The binder sits on a mostly greasy strip of the target, built from several helices and the loops beside them, with polar and charged groups along one edge. The target is a PTS sugar transporter subunit IIA from Lactobacillaceae, part of the machinery that bacteria use to take up sugars and phosphorylate them. The binder is a minibinder of 67 residues.

Target sequence: MIPILVITHGESASKLVETAEMITGKQDECQTVKFVMGESLDKLKDDIVDHINKFENTSDMLCLADLKGGTPFNVLVELTKKYPKMDIITGVNVPMLMETFIQRTIGISKENLIRKAIDAGHKGIYRYEHVLSKKDDEEF

Starting binder sequence: RSEEEERRDEKLLALIRRRYRAFRDGNRSPEDFKIYLHFMREQYKTERTRRLVREFLRDVDEFERRQ

Here is the predicted structure of the unmutated complex.
Amino acid sequence: MIPILVITHGESASKLVETAEMITGKQDECQTVKFVMGESLDKLKDDIVDHINKFENTSDMLCLADLKGGTPFNVLVELTKKYPKMDIITGVNVPMLMETFIQRTIGISKENLIRKAIDAGHKGIYRYEHVLSKKDDEEF
Amino acid sequence: RSEEEERRDEKLLALIRRRYRAFRDGNRSPEDFKIYLHFMREQYKTERTRRLVREFLRDVDEFERRQ
Repeated sequence: MIPILVITHGESASKLVETAEMITGKQDECQTVKFVMGESLDKLKDDIVDHINKFENTSDMLCLADLKGGTPFNVLVELTKKYPKMDIITGVNVPMLMETFIQRTIGISKENLIRKAIDAGHKGIYRYEHVLSKKDDEEF
Repeated sequence: RSEEEERRDEKLLALIRRRYRAFRDGNRSPEDFKIYLHFMREQYKTERTRRLVREFLRDVDEFERRQ
């Protein structure tokens, strides 16, 4: 099973995972890390490494960050030197997490997981469209 | 279809049935199970998956009417 690390500014990592788990069920091999206001970069690196060390298999992990170019993301990029098989995607949201959890359970390559997770993250964002109450389609 | 794709399809159907049992056992609300089913309908397009999801959506609607 591909290990998942979720990292964000503030508490949203754990809360996003909690929301996804309400729908998909409880997930093993998933760690969350928060970046707290005023935290040093070294402290954040240590936190990330400590959580990674809780995985049974670290060789093929996927990291989900909140913001491209943010501190969590930049620290992950630096850590790719220590974890050369680490992959990173950004813009984590609940649909992305749901797809990630389902796909890794039924079996998938990490390359295909990344593609499907990104796609689900986008597809889960939609604008509500008003439907005419008279149902003009039914006249046809 | 490859043997791998068929194996993944079987695992997916088993996951959907596991979530259905959690709903039937009272461990998951009808609303949460419907969110799961609509997600599966949007993300997984095989005929077997679509048929199972459609069946379970009908079952949830019937369950809610009897409450």

Every structure and every verdict on binding here comes from a structure prediction model; none of it has been tested in an assay.

On the target, the covered surface includes M22, I23, T24, P95, M98, E99, I102, Q103, T105, I106, D119, A120 and K123 in helices, and G25, G107 and I108 in loops. In the starting model, helix 1 of the binder lays K11, L12 and L15 against target I106, with L15 also reaching T105. R8 hydrogen-bonds to target Q103 and to the backbone of G107, and R19 rests on T24. From the next loop, R28 hydrogen-bonds to the backbone of M22 and I23. In helix 2, D32, I35 and Y36 lie against I23, F39 covers P95, M98, E99 and I102, and M40 meets I102. Y44, in the loop that follows, contacts I102 and hydrogen-bonds to E99 and Q103. This starting design is the first incumbent, and each candidate is compared with the incumbent of its moment.

The first candidate carries Q43M, in helix 2 of the binder. Does exchanging an amide for a thioether help?

Result: Q43M underperforms the incumbent in silico by a wide margin, so the incumbent stays. Q43 makes only light contact with target E99, D119, A120 and K123, and with M43 the model no longer settles on a dependable pose. The surroundings mix charged groups with an alanine, and the contacts alone do not explain so large a loss.

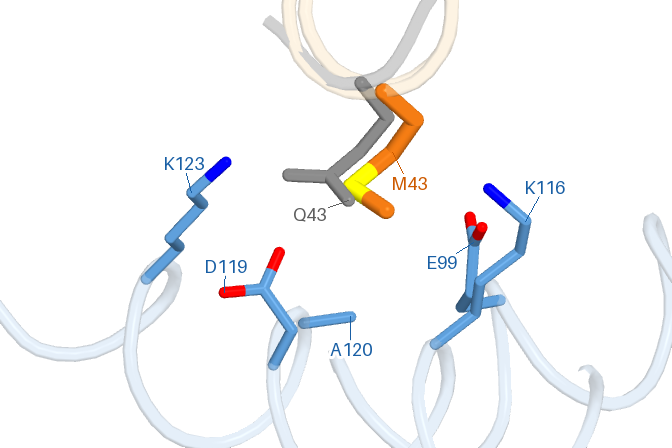
Close-up of Q43M laid onto the earlier design's pose, with the old side chain in gray, the new one in orange and target residues E99, K116, D119, A120 and K123 in blue. Only one of the repeated predictions is pictured each time, with dashes for its possible hydrogen bonds; the discussion ignores those that don't recur across predictions.

The next candidate is L12I, in helix 1. The two side chains have the same atoms in a different branching pattern. Does the shape matter?

Result: computed binding goes down, and L12 is kept. Leucine here lies against target I106; with isoleucine, no reliable placement is predicted. Since greasiness is nearly unchanged, the likely reason is shape, with the branch of isoleucine sitting closer to the helix.

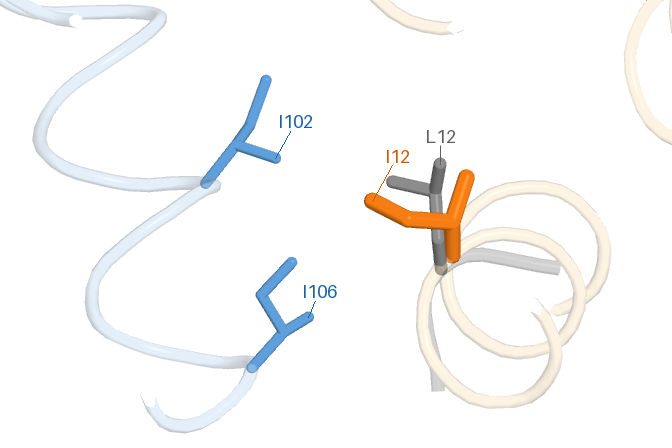
Close-up of L12I, with target residues I102 and I106.

One turn further along helix 1, a candidate makes the same kind of exchange, L15I. Is this position more forgiving?

Result: L15I is computed to be unfavorable, and the incumbent holds. L15 packs against target T105 and I106, and the model gives no trustworthy pose for I15 from which to read new contacts. As at position 12, side-chain shape is a plausible cause, because little else changes.

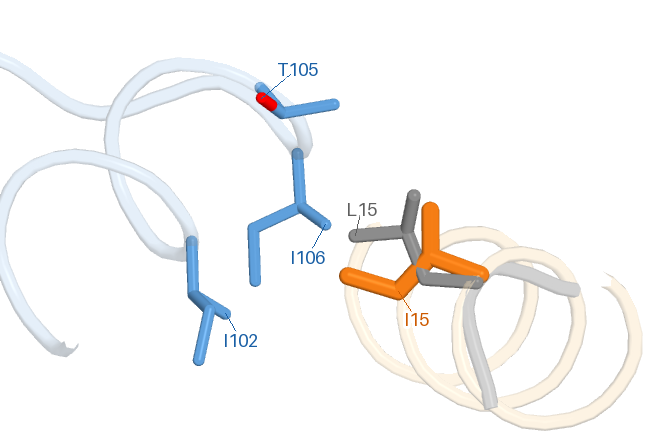
Close-up of L15I, with target residues I102, T105 and I106.

Now F39L, in the middle of helix 2. Can a smaller, non-aromatic side chain do the work of phenylalanine?

Result: the candidate falls far behind the incumbent in silico and is dropped. F39 spreads over target P95, M98, E99 and I102, more target residues than any other binder side chain packs against in this model. With L39 the predicted pose is no longer dependable. Leucine is still greasy, so the loss probably reflects the missing aromatic ring and its bulk.

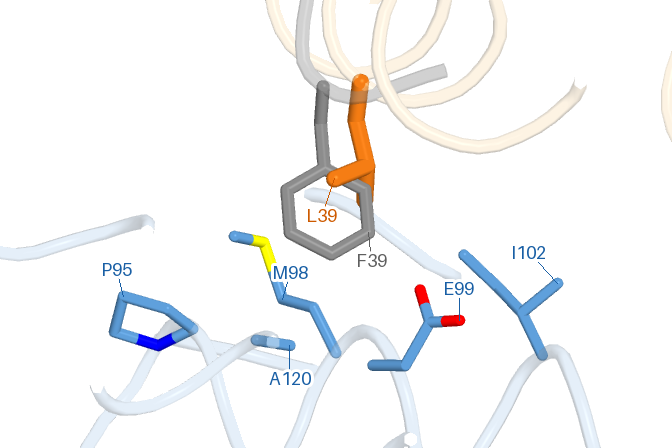
Close-up of F39L, with target residues P95, M98, E99, I102 and A120.

The same position is tried with F39M, a long and flexible side chain. Does length make up for the ring?

Result: no, computed binding goes down, though less steeply than with leucine. The incumbent keeps F39 and its contacts with P95, M98, E99 and I102, while M39 leaves the model unsure where the binder sits. Methionine is greasy and long but not aromatic, which again points to the ring as the feature being missed.

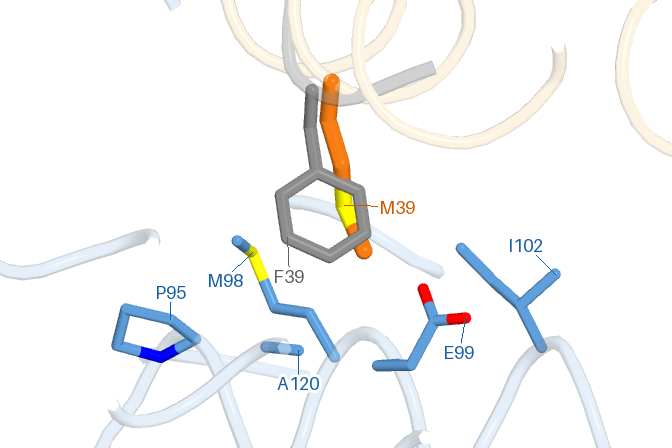
Close-up of F39M, with target residues P95, M98, E99, I102 and A120.

Back in helix 1, a candidate carries L12F, which enlarges the side chain facing I106. Is there room for it?

Result: L12F underperforms in silico, and L12 stays. The leucine's contact with target I106 is not replaced by anything readable, since the phenylalanine version yields no pose the model trusts. Phenylalanine is greasy enough, so its extra size is the likelier problem.

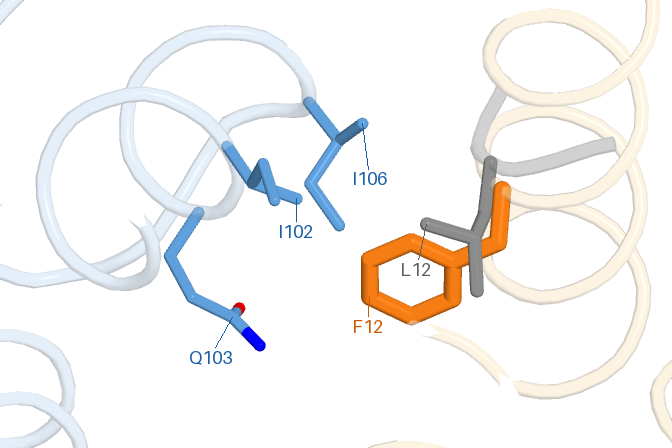
Close-up of L12F, with target residues I102, Q103 and I106.

The next candidate is L15D, which puts a negative charge in helix 1 where a leucine was. What does the charge do?

Result: the mutation is computed to be strongly unfavorable, and the incumbent is unchanged. L15 sits against the greasy side chain of target I106 and beside T105; with D15 the predicted complex loses its definition. An acid prefers water to a greasy neighbor, which plausibly accounts for a larger loss than isoleucine causes here.

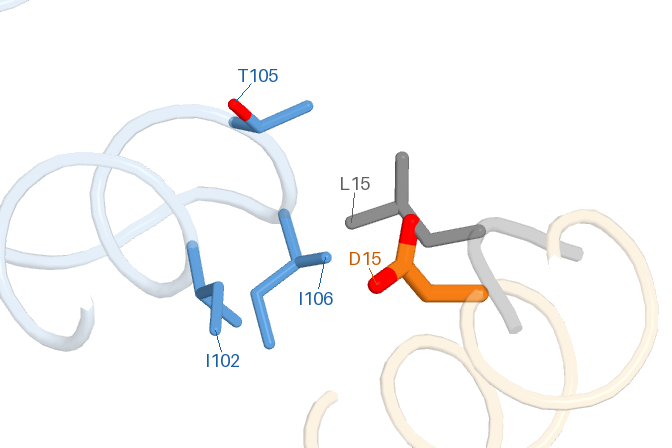
Close-up of L15D, with target residues I102, T105 and I106.

F39E brings an acid to the central position of helix 2. Can the target's surface accept it?

Result: computed binding drops sharply, and F39 remains. The phenylalanine covers P95, M98, E99 and I102, and no confident arrangement is found for the glutamate. Besides losing the ring, E39 would bring a negative charge near target E99, also negative, so repulsion is a reasonable inference.

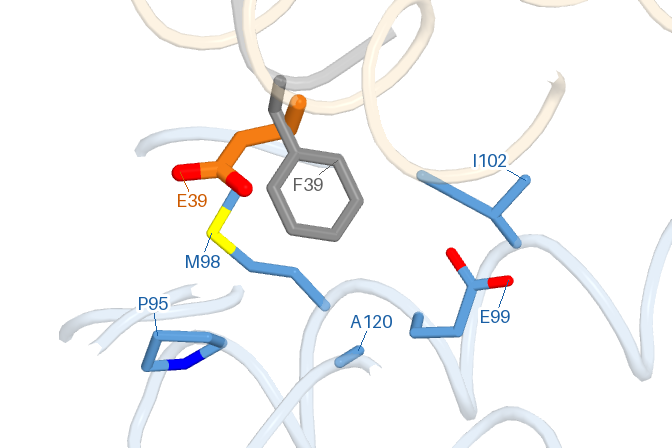
Close-up of F39E laid onto the earlier design's pose, with target residues P95, M98, E99, I102 and A120.

At the start of helix 2, a candidate carries D32A, trading a charged side chain for a small neutral one. Does the interface miss the aspartate?

Result: D32A outperforms the incumbent in silico and becomes the new incumbent. D32 packs against target I23, whereas A32 only brushes M22 and I23, and R28 loses its hydrogen bond to the backbone of M22. The gain therefore comes despite fewer contacts. One possible reason is that a charged group no longer has to sit against greasy I23.

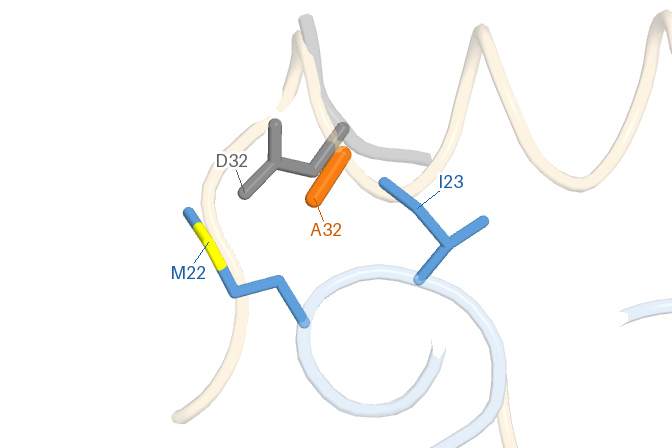
Close-up of D32A, with target residues M22 and I23.

The following candidate, built on D32A, is E47P, near the start of helix 3. Does a proline matter in a place that does not face the target?

Result: computed binding stays level, so the incumbent is retained. Neither E47 nor P47 has a steady contact with the target. R28 regains its hydrogen bond to the backbone of target M22, yet this brings no visible benefit. With no direct contact at stake, a neutral outcome is unsurprising.

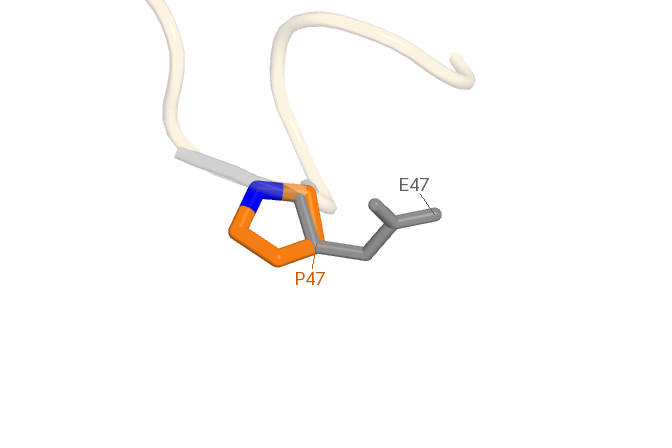
Close-up of E47P, where no target residue is close enough to be drawn.

A double mutation comes next: L12I/Y36L, one change in helix 1 and one in helix 2. Do they work together?

Result: the pair is computed to be unfavorable, and the incumbent stands. I12 still packs on target I106, but L36 keeps only I23 where Y36 touched both I23 and T24. K11 and R19 gain hydrogen bonds to the backbones of I106 and T24, while R8 loses its packing on I106 and G107. Losing the tyrosine's aromatic ring may contribute, but the two mutations cannot be separated here.

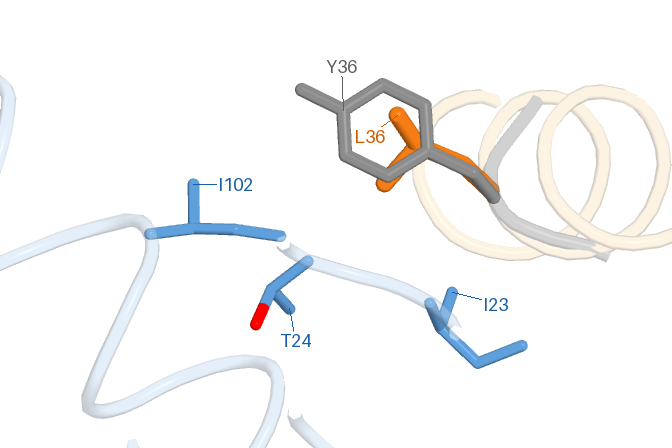
Close-up of Y36L, with target residues I23, T24 and I102.

F39V tests a short, branched side chain at the center of helix 2. Is a compact greasy group enough?

Result: this candidate underperforms by a wide margin in silico, and F39 is kept. The phenylalanine's contacts with target P95, M98, E99 and I102 give way to a model with no dependable pose. Valine is both smaller and non-aromatic, so it probably leaves much of that surface uncovered.

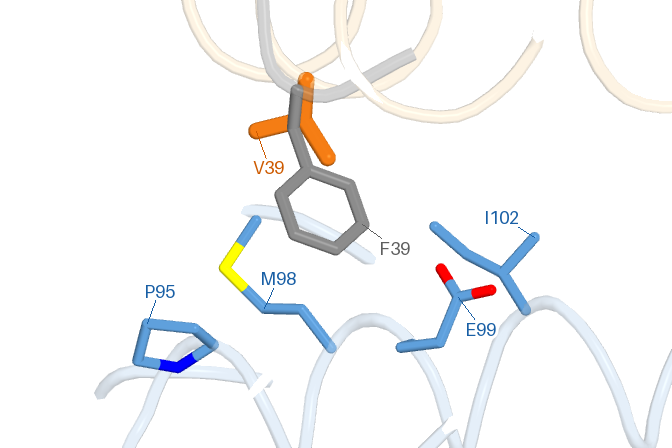
Close-up of F39V, with target residues P95, M98, E99 and I102.

Next along helix 2 is M40Q, similar in length but polar. Does polarity matter at this spot?

Result: it seems to matter a great deal, as computed binding goes down sharply and M40 stays. The methionine packs on target I102, and the glutamine version gives no pose worth reading. An amide gains little beside a greasy isoleucine, which is the simplest explanation.

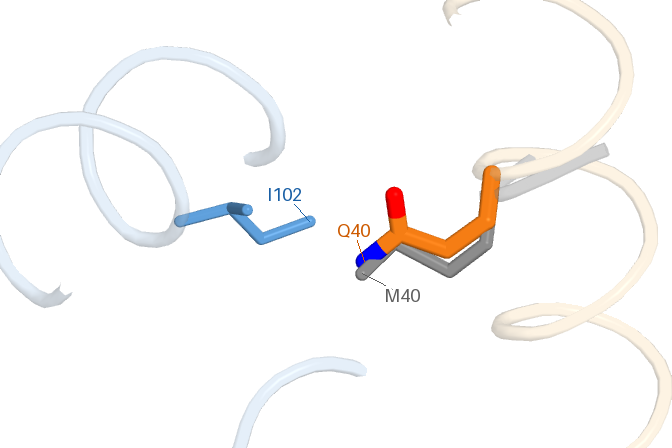
Close-up of M40Q, with target residue I102.

Another double mutation follows, F39H/Y44F, in helix 2 and the loop after it. One ring becomes more polar, the other less. How does the exchange balance out?

Result: F39H/Y44F outperforms the incumbent in silico and replaces it. H39 gives up P95 and I102 but keeps M98 and E99 and adds a hydrogen bond to target E99. F44 loses the hydrogen bonds of Y44 to E99 and Q103, still packs on I102 and Q103, and adds I106. Q43 now packs on E99 as well. Histidine keeps an aromatic ring while offering polarity beside an acid, which may help, but no candidate shows which mutation brings the gain.

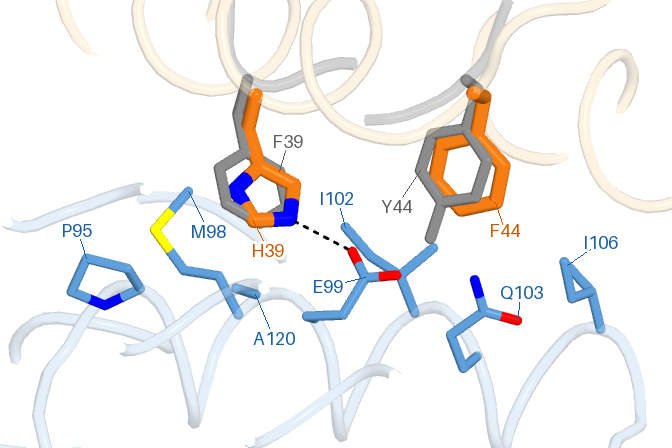
Close-up of F39H/Y44F, with target residues P95, M98, E99, I102, Q103, I106 and A120.

R8Q, in helix 1, removes a positive charge and shortens the side chain. Is the arginine needed?

Result: the mutation is computed to be strongly unfavorable, so R8 stays. In the incumbent R8 touches Q103, I106 and G107 only lightly, and Q8 touches I106, G107 and I108 just as lightly. Elsewhere, L15 loses T105 and F44 loses I102 and I106, while R19 gains a hydrogen bond to the backbone of T24 and H39 gains P95. The shorter, uncharged side chain may hold this edge less well, though the direct contacts explain only part of so large a drop.

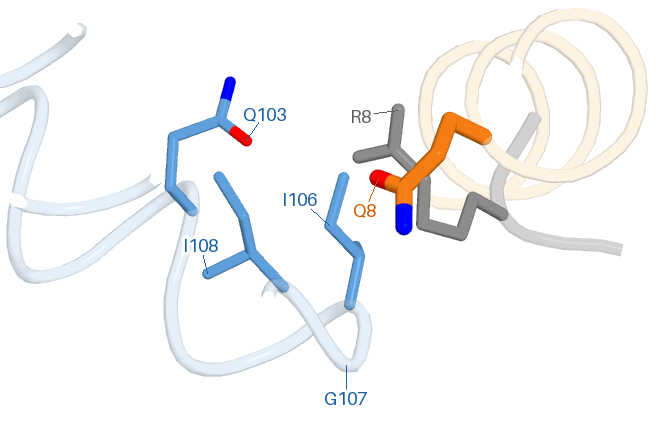
Close-up of R8Q, with target residues Q103, I106, G107 and I108.

R19N, further along helix 1, also trades an arginine for a shorter, neutral amide. Does it behave like the previous candidate?

Result: it does not; R19N is computed to be favorable and becomes the incumbent. R19 lightly touches target I23, T24 and G25, and N19 keeps a light touch on I23 and T24. L15 now packs on I106 again. A long charged side chain perhaps earns little beside these mostly uncharged residues, but the local contacts change too little to settle the point.

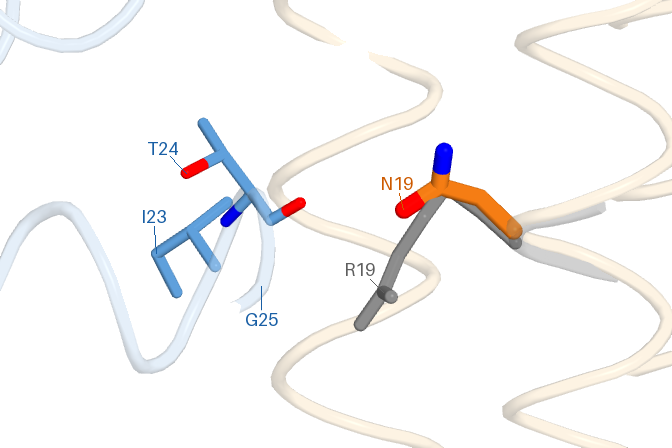
Close-up of R19N, with target residues I23, T24 and G25.

R54E reverses a charge in helix 3. Does the target notice?

Result: computed binding is essentially unchanged, and the incumbent is kept. Neither R54 nor E54 holds any steady contact with the target, so even a full charge reversal probably acts from too far away to register.

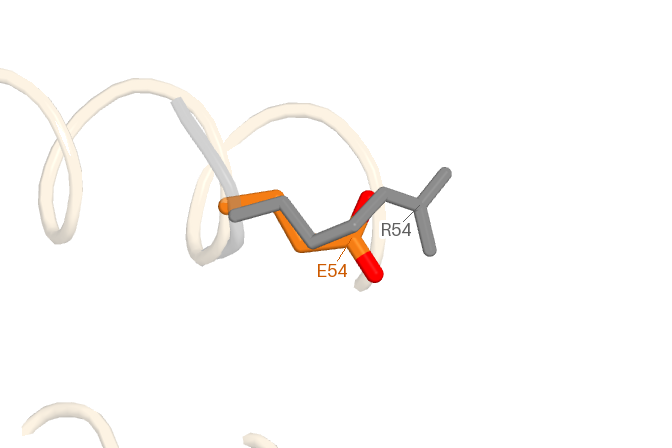
Close-up of R54E, where no target residue is close enough to be drawn.

D25E lengthens an acid at the end of helix 1 without altering its charge. Is there any effect?

Result: the candidate ranks about level with the incumbent, which stays in place. D25 and E25 both lack a steady target contact, and the chemistry is nearly the same, so little change is to be expected.

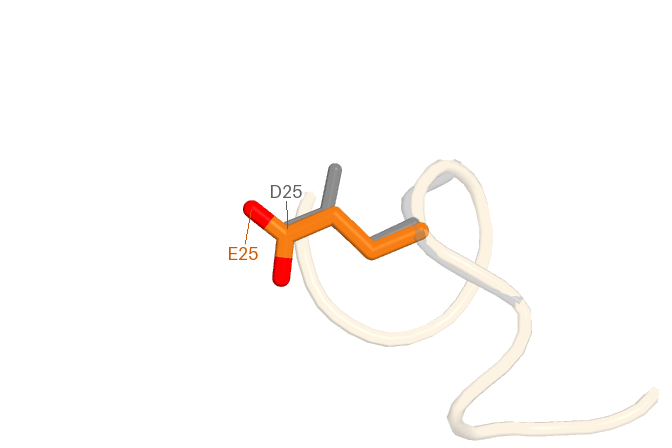
Close-up of D25E, where no target residue is close enough to be drawn.

The last candidate is E4A/Q43M. Position 43 meets methionine again, now on a changed background and alongside a mutation in helix 1. Does it fare as before?

Result: this time computed binding neither rises nor falls appreciably, and the incumbent remains. Position 4 has no steady target contact in either form. Q43 packs on target E99, and M43 packs on E99, A120 and K123; F44 gains E99 but loses I106. These shifts may offset one another. Because the background differs and E4A comes along, the contrast with the first Q43M cannot be assigned to one cause.

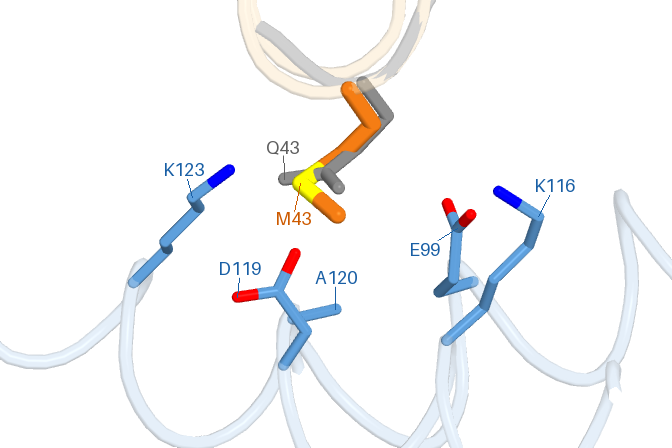
Close-up of Q43M, with target residues E99, K116, D119, A120 and K123.

The best design overall is therefore the incumbent left by R19N, which differs from the start by R19N/D32A/F39H/Y44F. It outperforms the starting design in silico by a wide margin, with a confidently predicted interface.

Final binder sequence: RSEEEERRDEKLLALIRRNYRAFRDGNRSPEAFKIYLHHMREQFKTERTRRLVREFLRDVDEFERRQ

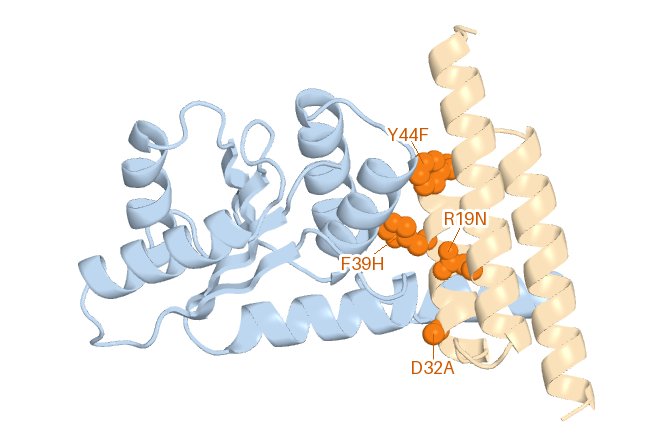
The whole final complex, with the target in pale blue, the binder in pale orange, and the side chains that differ from the start as orange spheres.

What does this target want from a binder? The predictions favor a greasy core facing I102 and I106. Leucine is preferred at positions 12 and 15: isoleucine lowers computed binding at both, as do phenylalanine at 12 and, more severely, aspartate at 15. Methionine suits position 40, against I102, where glutamine costs a lot.

Position 39, facing M98 and E99, appears to want an aromatic ring. Leucine, methionine, valine and glutamate all do worse than phenylalanine. Histidine, which can also hydrogen-bond to E99, is in the best design, but it is tested only together with Y44F, so its own share is unknown. The same doubt applies to phenylalanine at 44, which packs on I102, Q103 and I106.

At the edges, the predictions favor keeping arginine at position 8, near Q103 and G107, but asparagine over arginine at 19 and alanine over aspartate at 32, both near I23. A positive charge is thus useful in one place and dispensable in another. Tyrosine at 36 looks worth keeping, though its only replacement comes paired with L12I. Position 43 remains open, since methionine does badly at first and neutrally later. K11, R28 and I35 also contact the target in the final model, but no candidate changes them.

What to avoid, on these predictions, is an acid at 15 or 39, a polar amide at 40, and any swap at 12 or 15 that assumes one greasy side chain is as good as another. Changes at 25, 47 and 54, away from the target, leave computed binding about where it was, so effort is better spent on the residues that touch it.